# A minibinder against a Eubacteriales GNAT family acetyltransferase

The target was a GNAT family acetyltransferase from Eubacteriales.

Target sequence: MNEKIDLSGVFSLAYIKKSRYTGSFHSMRYLLELKDGQIAATIYPGPYCFEVTPDNEKETAFFEYSPEGLNETVAWLNQCYDERYREKDTLLTGDETIQ

Starting binder: SLYSQEAIDAAQHRLGKLYERTGSAEVVRREAERMMRENPQYANMVAHLRHFIKVVEEIAADEAAN

Predicted structure:
Amino acid sequence: MNEKIDLSGVFSLAYIKKSRYTGSFHSMRYLLELKDGQIAATIYPGPYCFEVTPDNEKETAFFEYSPEGLNETVAWLNQCYDERYREKDTLLTGDETIQ
Amino acid sequence: SLYSQEAIDAAQHRLGKLYERTGSAEVVRREAERMMRENPQYANMVAHLRHFIKVVEEIAADEAAN
Repeated sequence: MNEKIDLSGVFSLAYIKKSRYTGSFHSMRYLLELKDGQIAATIYPGPYCFEVTPDNEKETAFFEYSPEGLNETVAWLNQCYDERYREKDTLLTGDETIQ
Repeated sequence: SLYSQEAIDAAQHRLGKLYERTGSAEVVRREAERMMRENPQYANMVAHLRHFIKVVEEIAADEAAN
């Protein structure tokens, strides 16, 4: 089984109402925030912080501000990692556990 | 590395689960302070954990006010 992003305990409706959350999973970085009443999730590559990263390196998706939307956000982050980062990280490290 | 972004995320996850179990921002603050004492040379971790604690305390204050 592949290790994956687990934000239980951290990424809650109460948390994101108070603050954005920034995190990473291997070489993928992400920012989660409440924007216009929705969860806005953005992925970007690093090594720079979100504000310095060019917009053309960012991809954003929006989810409902609800328990269902929280779950969909995490599923989307994991899908993005699988589609855009996992193969690259595996080749660079040779680490089969990333897969 | 312990001080990669992954290590920071793991520490926050642990603290968040602790808050869920105890309902106590004070318990979470004490544990976070222990983590920071054990890793004082890593300013990035300290800054992230201090911010995380601040948010948890604000959530707890809102819940107590209701």

Every structure and binding outcome here came from prediction, and none was measured.

## Helix 1 and the target strand around Y21

The first step replaced binder Q with R at position 12, H with Y at 13, K with M at 17 and E with I at 58. Together they made the binder less sticky in the prediction. R12 kept the hydrogen bond to target Y21, but Y13 lacked the histidine's bond to the backbone of target S8, and binder V55 lost touch with target K18. No single replacement could be blamed.

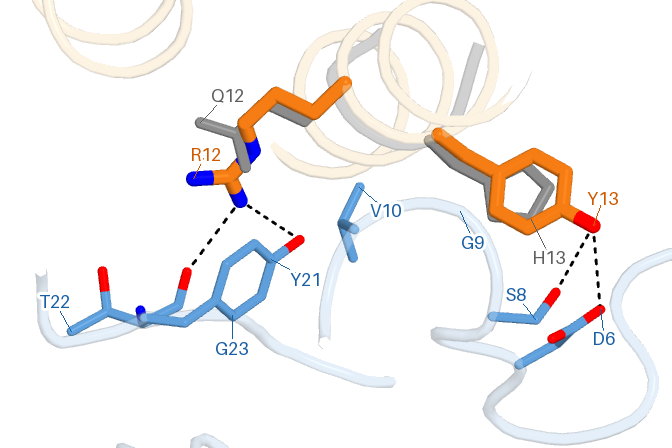
H to Y at 13 and Q to R at 12 near target D6, S8 and Y21, with old side chains gray, new ones orange and target residues blue. Here and below, any dashes link polar atoms that lie close in one sampled model; some don't hold up in repeat predictions, and the text doesn't count them.

Q to I at position 12, on its own, kept predicted affinity about level with the start. Isoleucine could not hydrogen bond to target Y21 and rested against target V10 instead, while binder F52 lost its V10 contact. The polar bond looked dispensable, but the replacement was not kept.

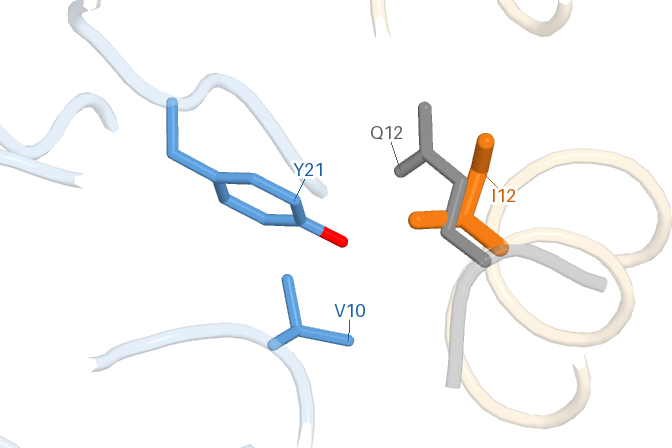
Q to I at 12, with target V10 and Y21.

## Helix 3 and the loop before it

With F to L at position 52, computed affinity roughly equalled that of the starting design, which stayed in place. The phenylalanine in helix 3 had lain against target V10 and Y15, whereas the smaller leucine only grazed Y15. Apparently the aromatic ring was not essential in this pose.

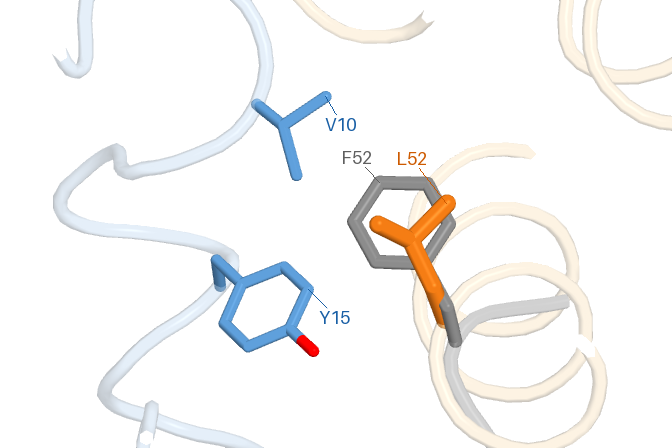
F to L at 52, with target V10 and Y15.

When Q to E at position 41 was introduced, modelled binding stayed about the same. Neither side chain at this binder loop position made lasting contact with the target, so the added charge had no obvious partner. It was not adopted.

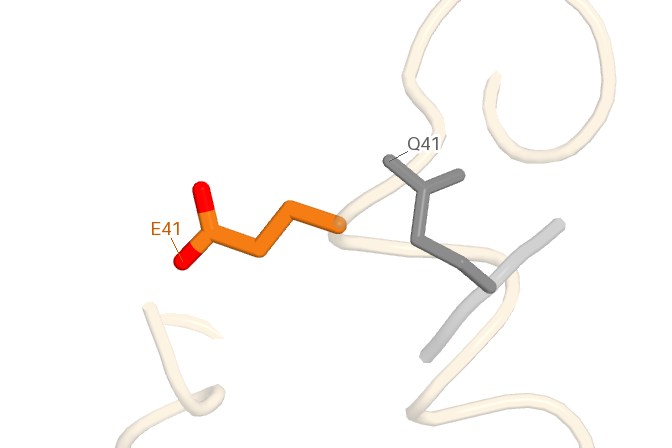
Q to E at 41, with the old binder laid onto the new pose and no target residue close enough to draw.

## Both helices and the target stretch from G9 to H26

The combination of E to M at position 6, E to Y at 20 and I to E at 59 weakened predicted binding. The pose shifted. M6 lost the glutamate's hydrogen bonds to target H26, and Y20 lost the bond to the backbone of target G9. E59 formed a salt bridge with target K18 but gave up the isoleucine's contact with Y15. Bringing a charge next to these greasy surfaces may have cost more than the bridge returned.

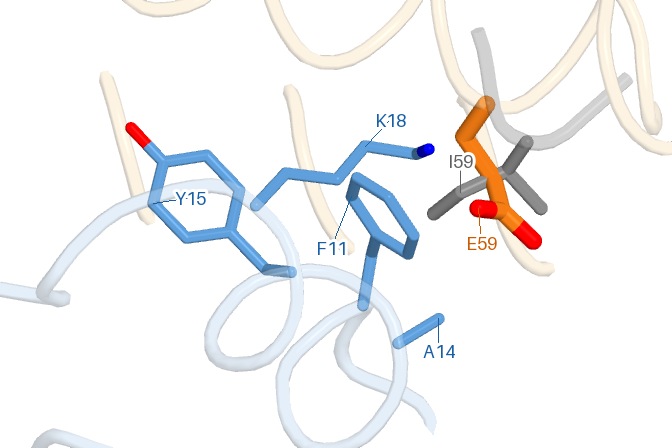
I to E at 59, with target F11, A14, Y15 and K18.

In the next step, Q to V at position 12, F to Y at 52 and V to L at 55 left the binder far less sticky in the model. No reliable bound arrangement emerged, so there were no new contacts to read. Binder V55 had sat against target Y15, K18 and S19, and enlarging both it and F52 may have crowded that patch.

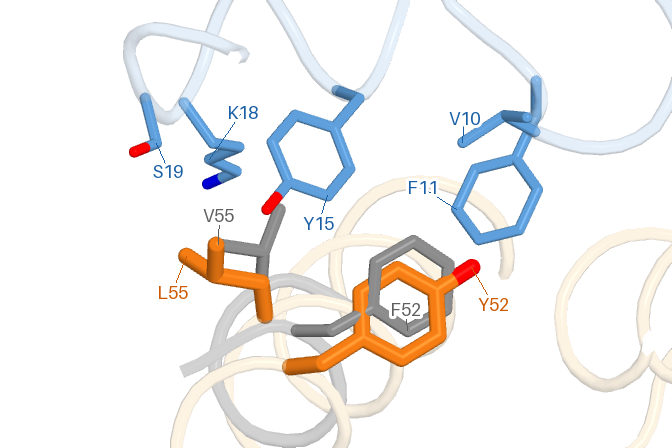
V to L at 55 and F to Y at 52, with target V10, Y15, K18 and S19.

E to L at position 6, E to M at 20 and F to Y at 52 together lowered predicted affinity. M20 spread along target G9 through S12, but L6 could not hydrogen bond to target H26, and Y52 held Y15 without V10. The extra nonpolar contact apparently did not cover the losses.

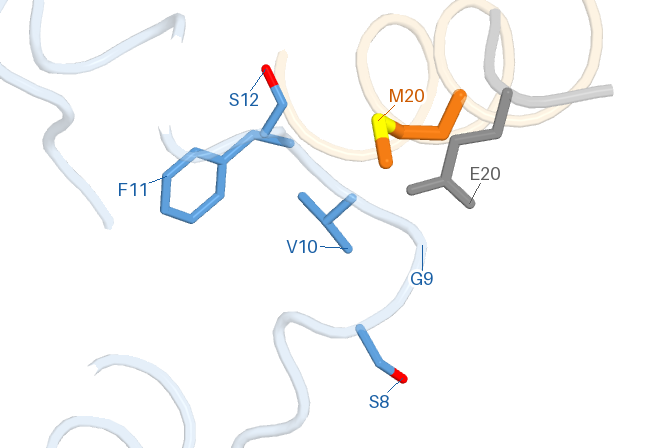
E to M at 20, with target S8 through S12.

The affinity computed for I to T at position 59 trailed that of the start, still the best design so far. Isoleucine had nestled against target A14 and Y15, while threonine only brushed A14 and K18. As a lone replacement, this was good evidence that the target helix favored more hydrophobic bulk here than threonine offered.

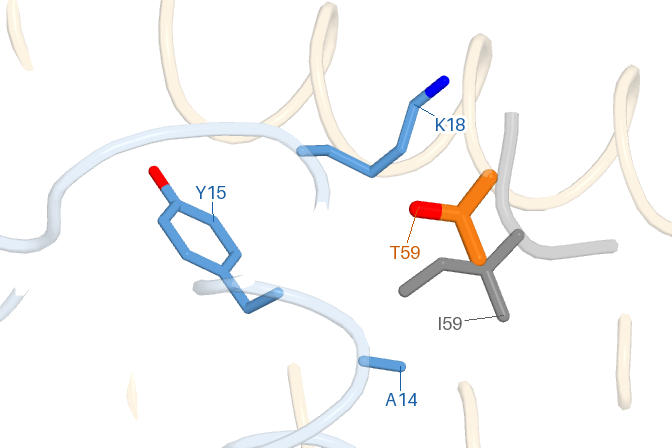
I to T at 59, with target A14, Y15 and K18.

Once Q to N at position 5, F to D at 52, V to K at 55 and D to E at 62 were introduced, predicted binding weakened sharply. The model could not place the binder with confidence. Charges had replaced two side chains that covered target Y15, a plausible cause, although none of the four replacements was isolated.

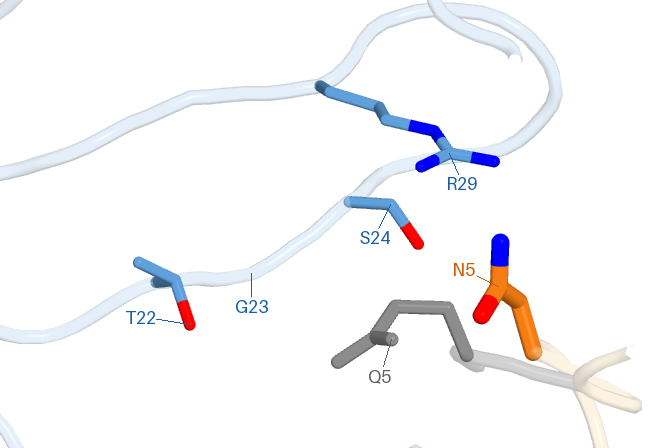
Q to N at 5, with the variant laid onto the earlier design's pose near target G23, S24 and R29.

E to Y at position 20, now alone, left modelled binding essentially as it was and was not kept. Tyrosine lost the hydrogen bond to the backbone of target G9 and hardly reached that residue. Binder H13 also lost its bond to the backbone of target S8, so neither bond seemed to matter much.

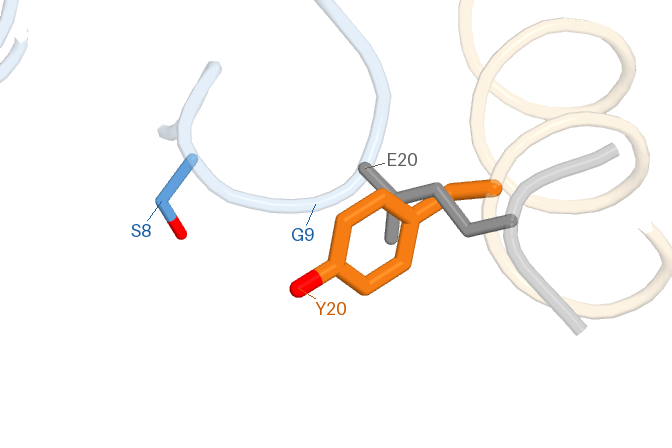
E to Y at 20, with target S8 and G9.

## Helix 1 between the target's D6 loop and R29

H to E at position 13, E to Q at 20 and D to E at 62 made the binder stickier in the prediction, and all three were carried forward. The pose shifted. E13 left target D6 and S8 for a hydrogen bond to N2, while Q20 bonded to S8. Binder K17 gained a salt bridge with target D6, and binder Q5 moved onto target R29. The longer E62 kept its bridge to target K18 and also lay against it. The gain may have come from the new fit as a whole.

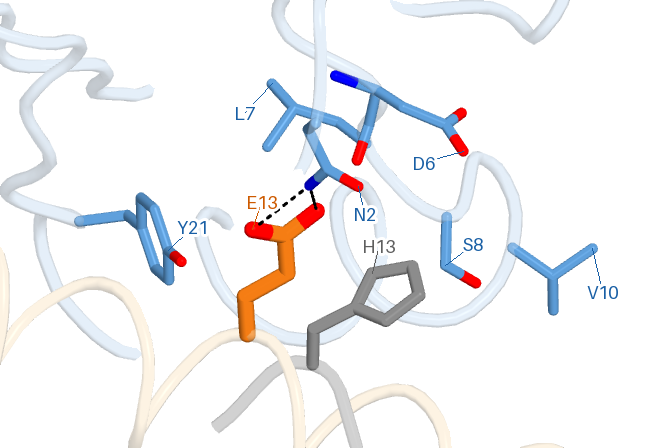
H to E at 13, with target N2, D6, S8 and Y21.

On that background, Q to I at position 12, Q to E at 41, M to A at 45 and R to E at 50 raised predicted affinity, giving a new best design so far. I12 traded a hydrogen bond to the backbone of target T22 for contact with the Y21 ring, a natural partner for a greasy side chain. The other three made no lasting target contact. Binder E58 gained a salt bridge with target K18, while binder D9 lost its bond to the backbone of target S24. The replacements at 12 and 41 had each been neutral earlier, so the new pose or the combination probably mattered.

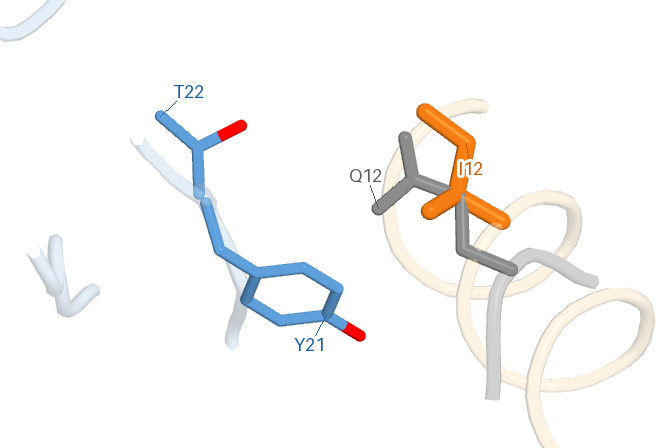
Q to I at 12, with target Y21 and T22.

## The target's F11 and Y15 patch and the binder loop

The affinity predicted for Q to L at position 5, E to Q at 6, F to W at 52 and I to L at 59 fell far short of the best design so far. L5 still touched target R29, but uncharged Q6 could not keep the salt bridge that E6 now made there. W52 reached target V10 and Y21, yet both it and L59 lost target F11, as did binder Y19. Uncovering that ring may have been costly.

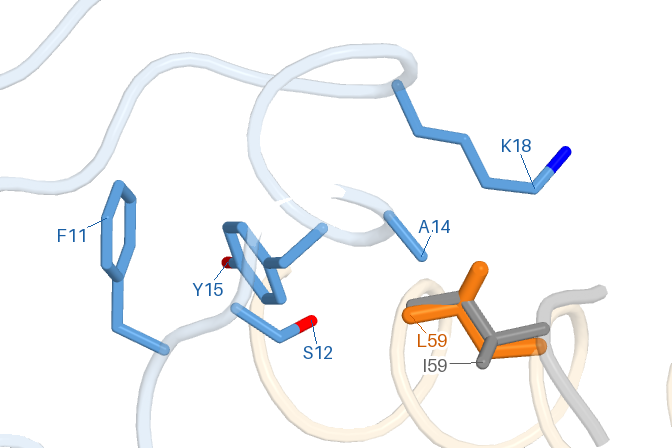
I to L at 59, with target F11, A14, Y15 and K18.

When P to R at position 40 was introduced, modelled binding improved, and the arginine was carried forward. Neither residue in this binder loop touched the target steadily, although binder D9 regained its hydrogen bond to the backbone of target S24. The contacts did not really explain the gain. Removing a rigid proline may have let the helices settle differently.

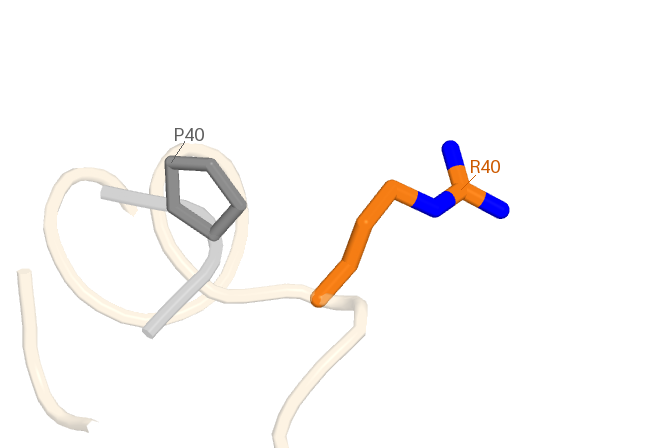
P to R at 40, with the old binder laid onto the new pose and no target residue near enough to show.

## The target strands, the D6 loop and K18

A to E at position 7, I to Q at 12, A to P at 47 and E to D at 62 greatly weakened predicted binding. Q12 hydrogen bonded to target Y21 instead of packing against it, and D62 still paired with target K18. However, the pose shifted, binder Q5 and E6 lost target R29, and binder E13 came close to the like-charged target D6. Positions 7 and 47 made no lasting target contact, but a proline could have distorted helix 3.

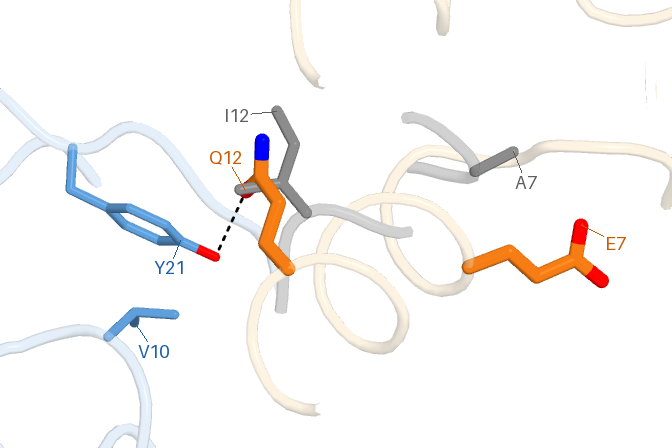
I to Q at 12 and A to E at 7, with target V10 and Y21.

With D to Y at position 9, G to T at 16 and Q to S at 20, the binder became less sticky in the model. Y9 lay along target T22 to S24 but lost the aspartate's hydrogen bonds to S24. T16 gained contact with target F11, while the short S20 lost both F11 and the bond to the backbone of S8. Added packing seemed a poor exchange for those polar contacts.

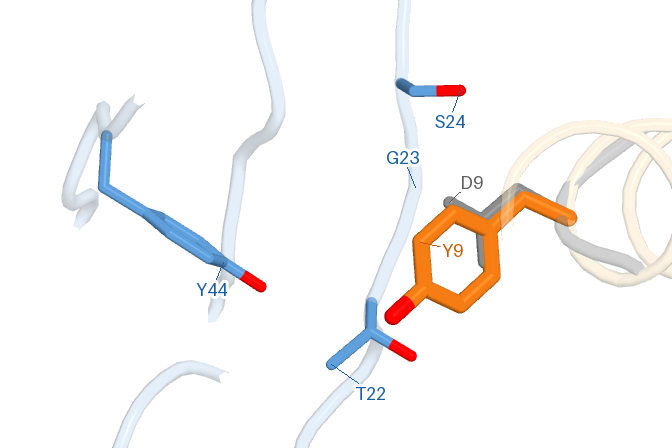
D to Y at 9, with target T22, G23, S24 and Y44.

E to S at position 6, E to R at 13 and K to H at 17 lowered computed affinity. R13 took over the salt bridge to target D6 from K17, and H17 bonded to target S8. But S6 could not bridge to target R29, the pose shifted, and binder I12 slid from target Y21 to V10. Good local pairing apparently did not offset the losses further along the helix.

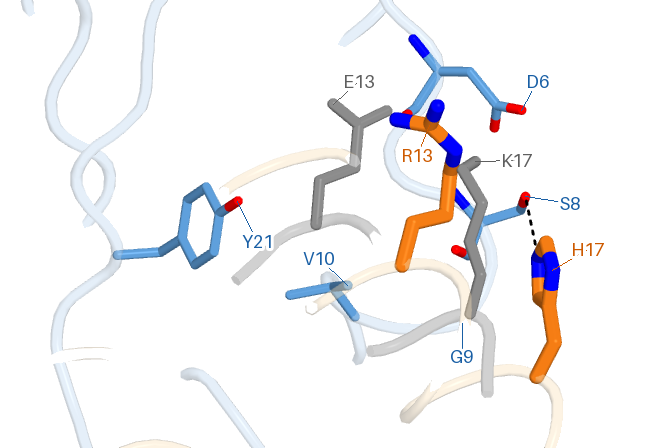
E to R at 13 and K to H at 17, with target D6, S8 and G9.

The affinity expected from E to L at position 6, Q to M at 20 and I to N at 59 lagged far behind the best design so far. L6 lost the bridge to target R29, and M20 only skimmed target S8. Polar N59 kept target A14 and K18 but lost F11 and Y15, echoing the earlier threonine. Binder E58 also lost its bridge to K18.

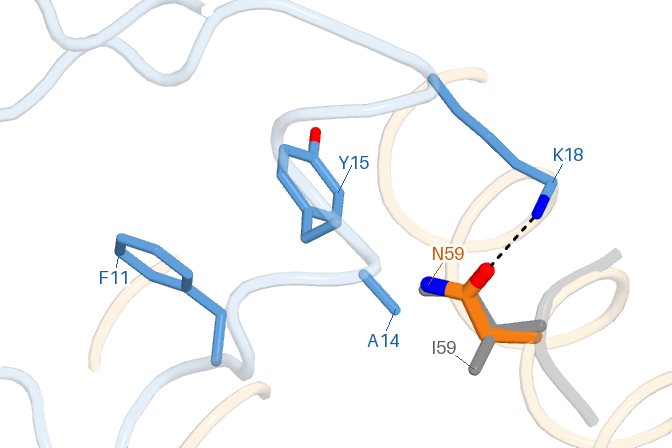
I to N at 59, with target F11, A14, Y15 and K18.

When E to R at position 13, F to W at 52, E to D at 58 and I to M at 59 went in together, predicted binding weakened greatly. R13 lay against target V10, and the shorter D58 lost the salt bridge to target K18. W52 and M59 both gave up target F11, and binder Q5 and E6 lost target R29. Methionine was hydrophobic, so shape may have mattered too, though it was not tested alone.

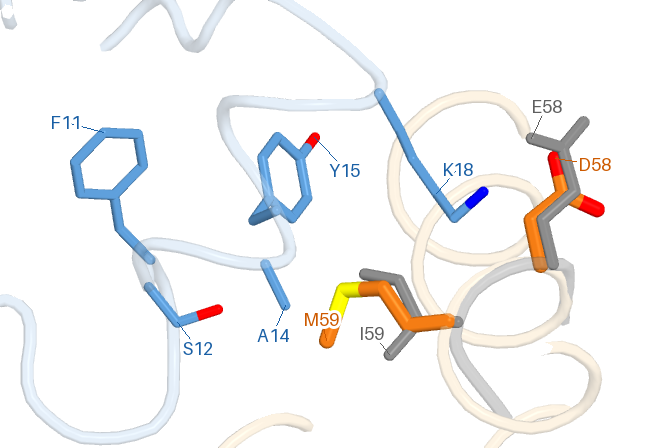
I to M at 59 and E to D at 58, with target F11, A14, Y15 and K18.

## The whole interface

The best design overall came from the P to R step at position 40. It carried I12, E13, Q20, R40, E41, A45, E50 and E62, had a confidently modelled interface, and was predicted to bind far better than the start.

Final binder: SLYSQEAIDAAIERLGKLYQRTGSAEVVRREAERMMRENREYANAVAHLEHFIKVVEEIAAEEAAN

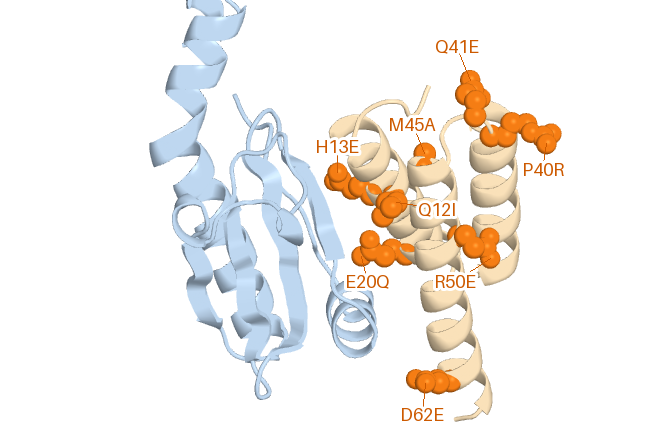
The final complex, with the target pale blue, the binder pale orange and side chains that differ from the start as orange spheres.

The predictions favored a hydrophobic center over target F11, A14 and Y15, supplied by binder Y19, F52, V55, V56 and I59. Isoleucine at 59 had the clearest support, since every variant that replaced it fared worse, including threonine alone. Position 52 tolerated leucine in the starting pose, while tyrosine, tryptophan and aspartate appeared only in weaker combinations. Binder I12 added nonpolar contact with target Y21.

Around that center, the predictions favored matched polar partners: binder E6 for target R29, K17 for target D6, and E58 and E62 for target K18. Binder D9, Q20 and H51 hydrogen bonded to target S24, S8 and S19, respectively. Most of these were never tested singly, so their individual worth remained uncertain. Arginine was favored over proline at 40 despite making no steady target contact.

The models argued against polar or charged side chains at 52, 55 and 59, against losing the acid at 6, and probably against proline within helix 3. Extra packing was generally not favored when it came with F11 uncovered or the surrounding polar contacts broken.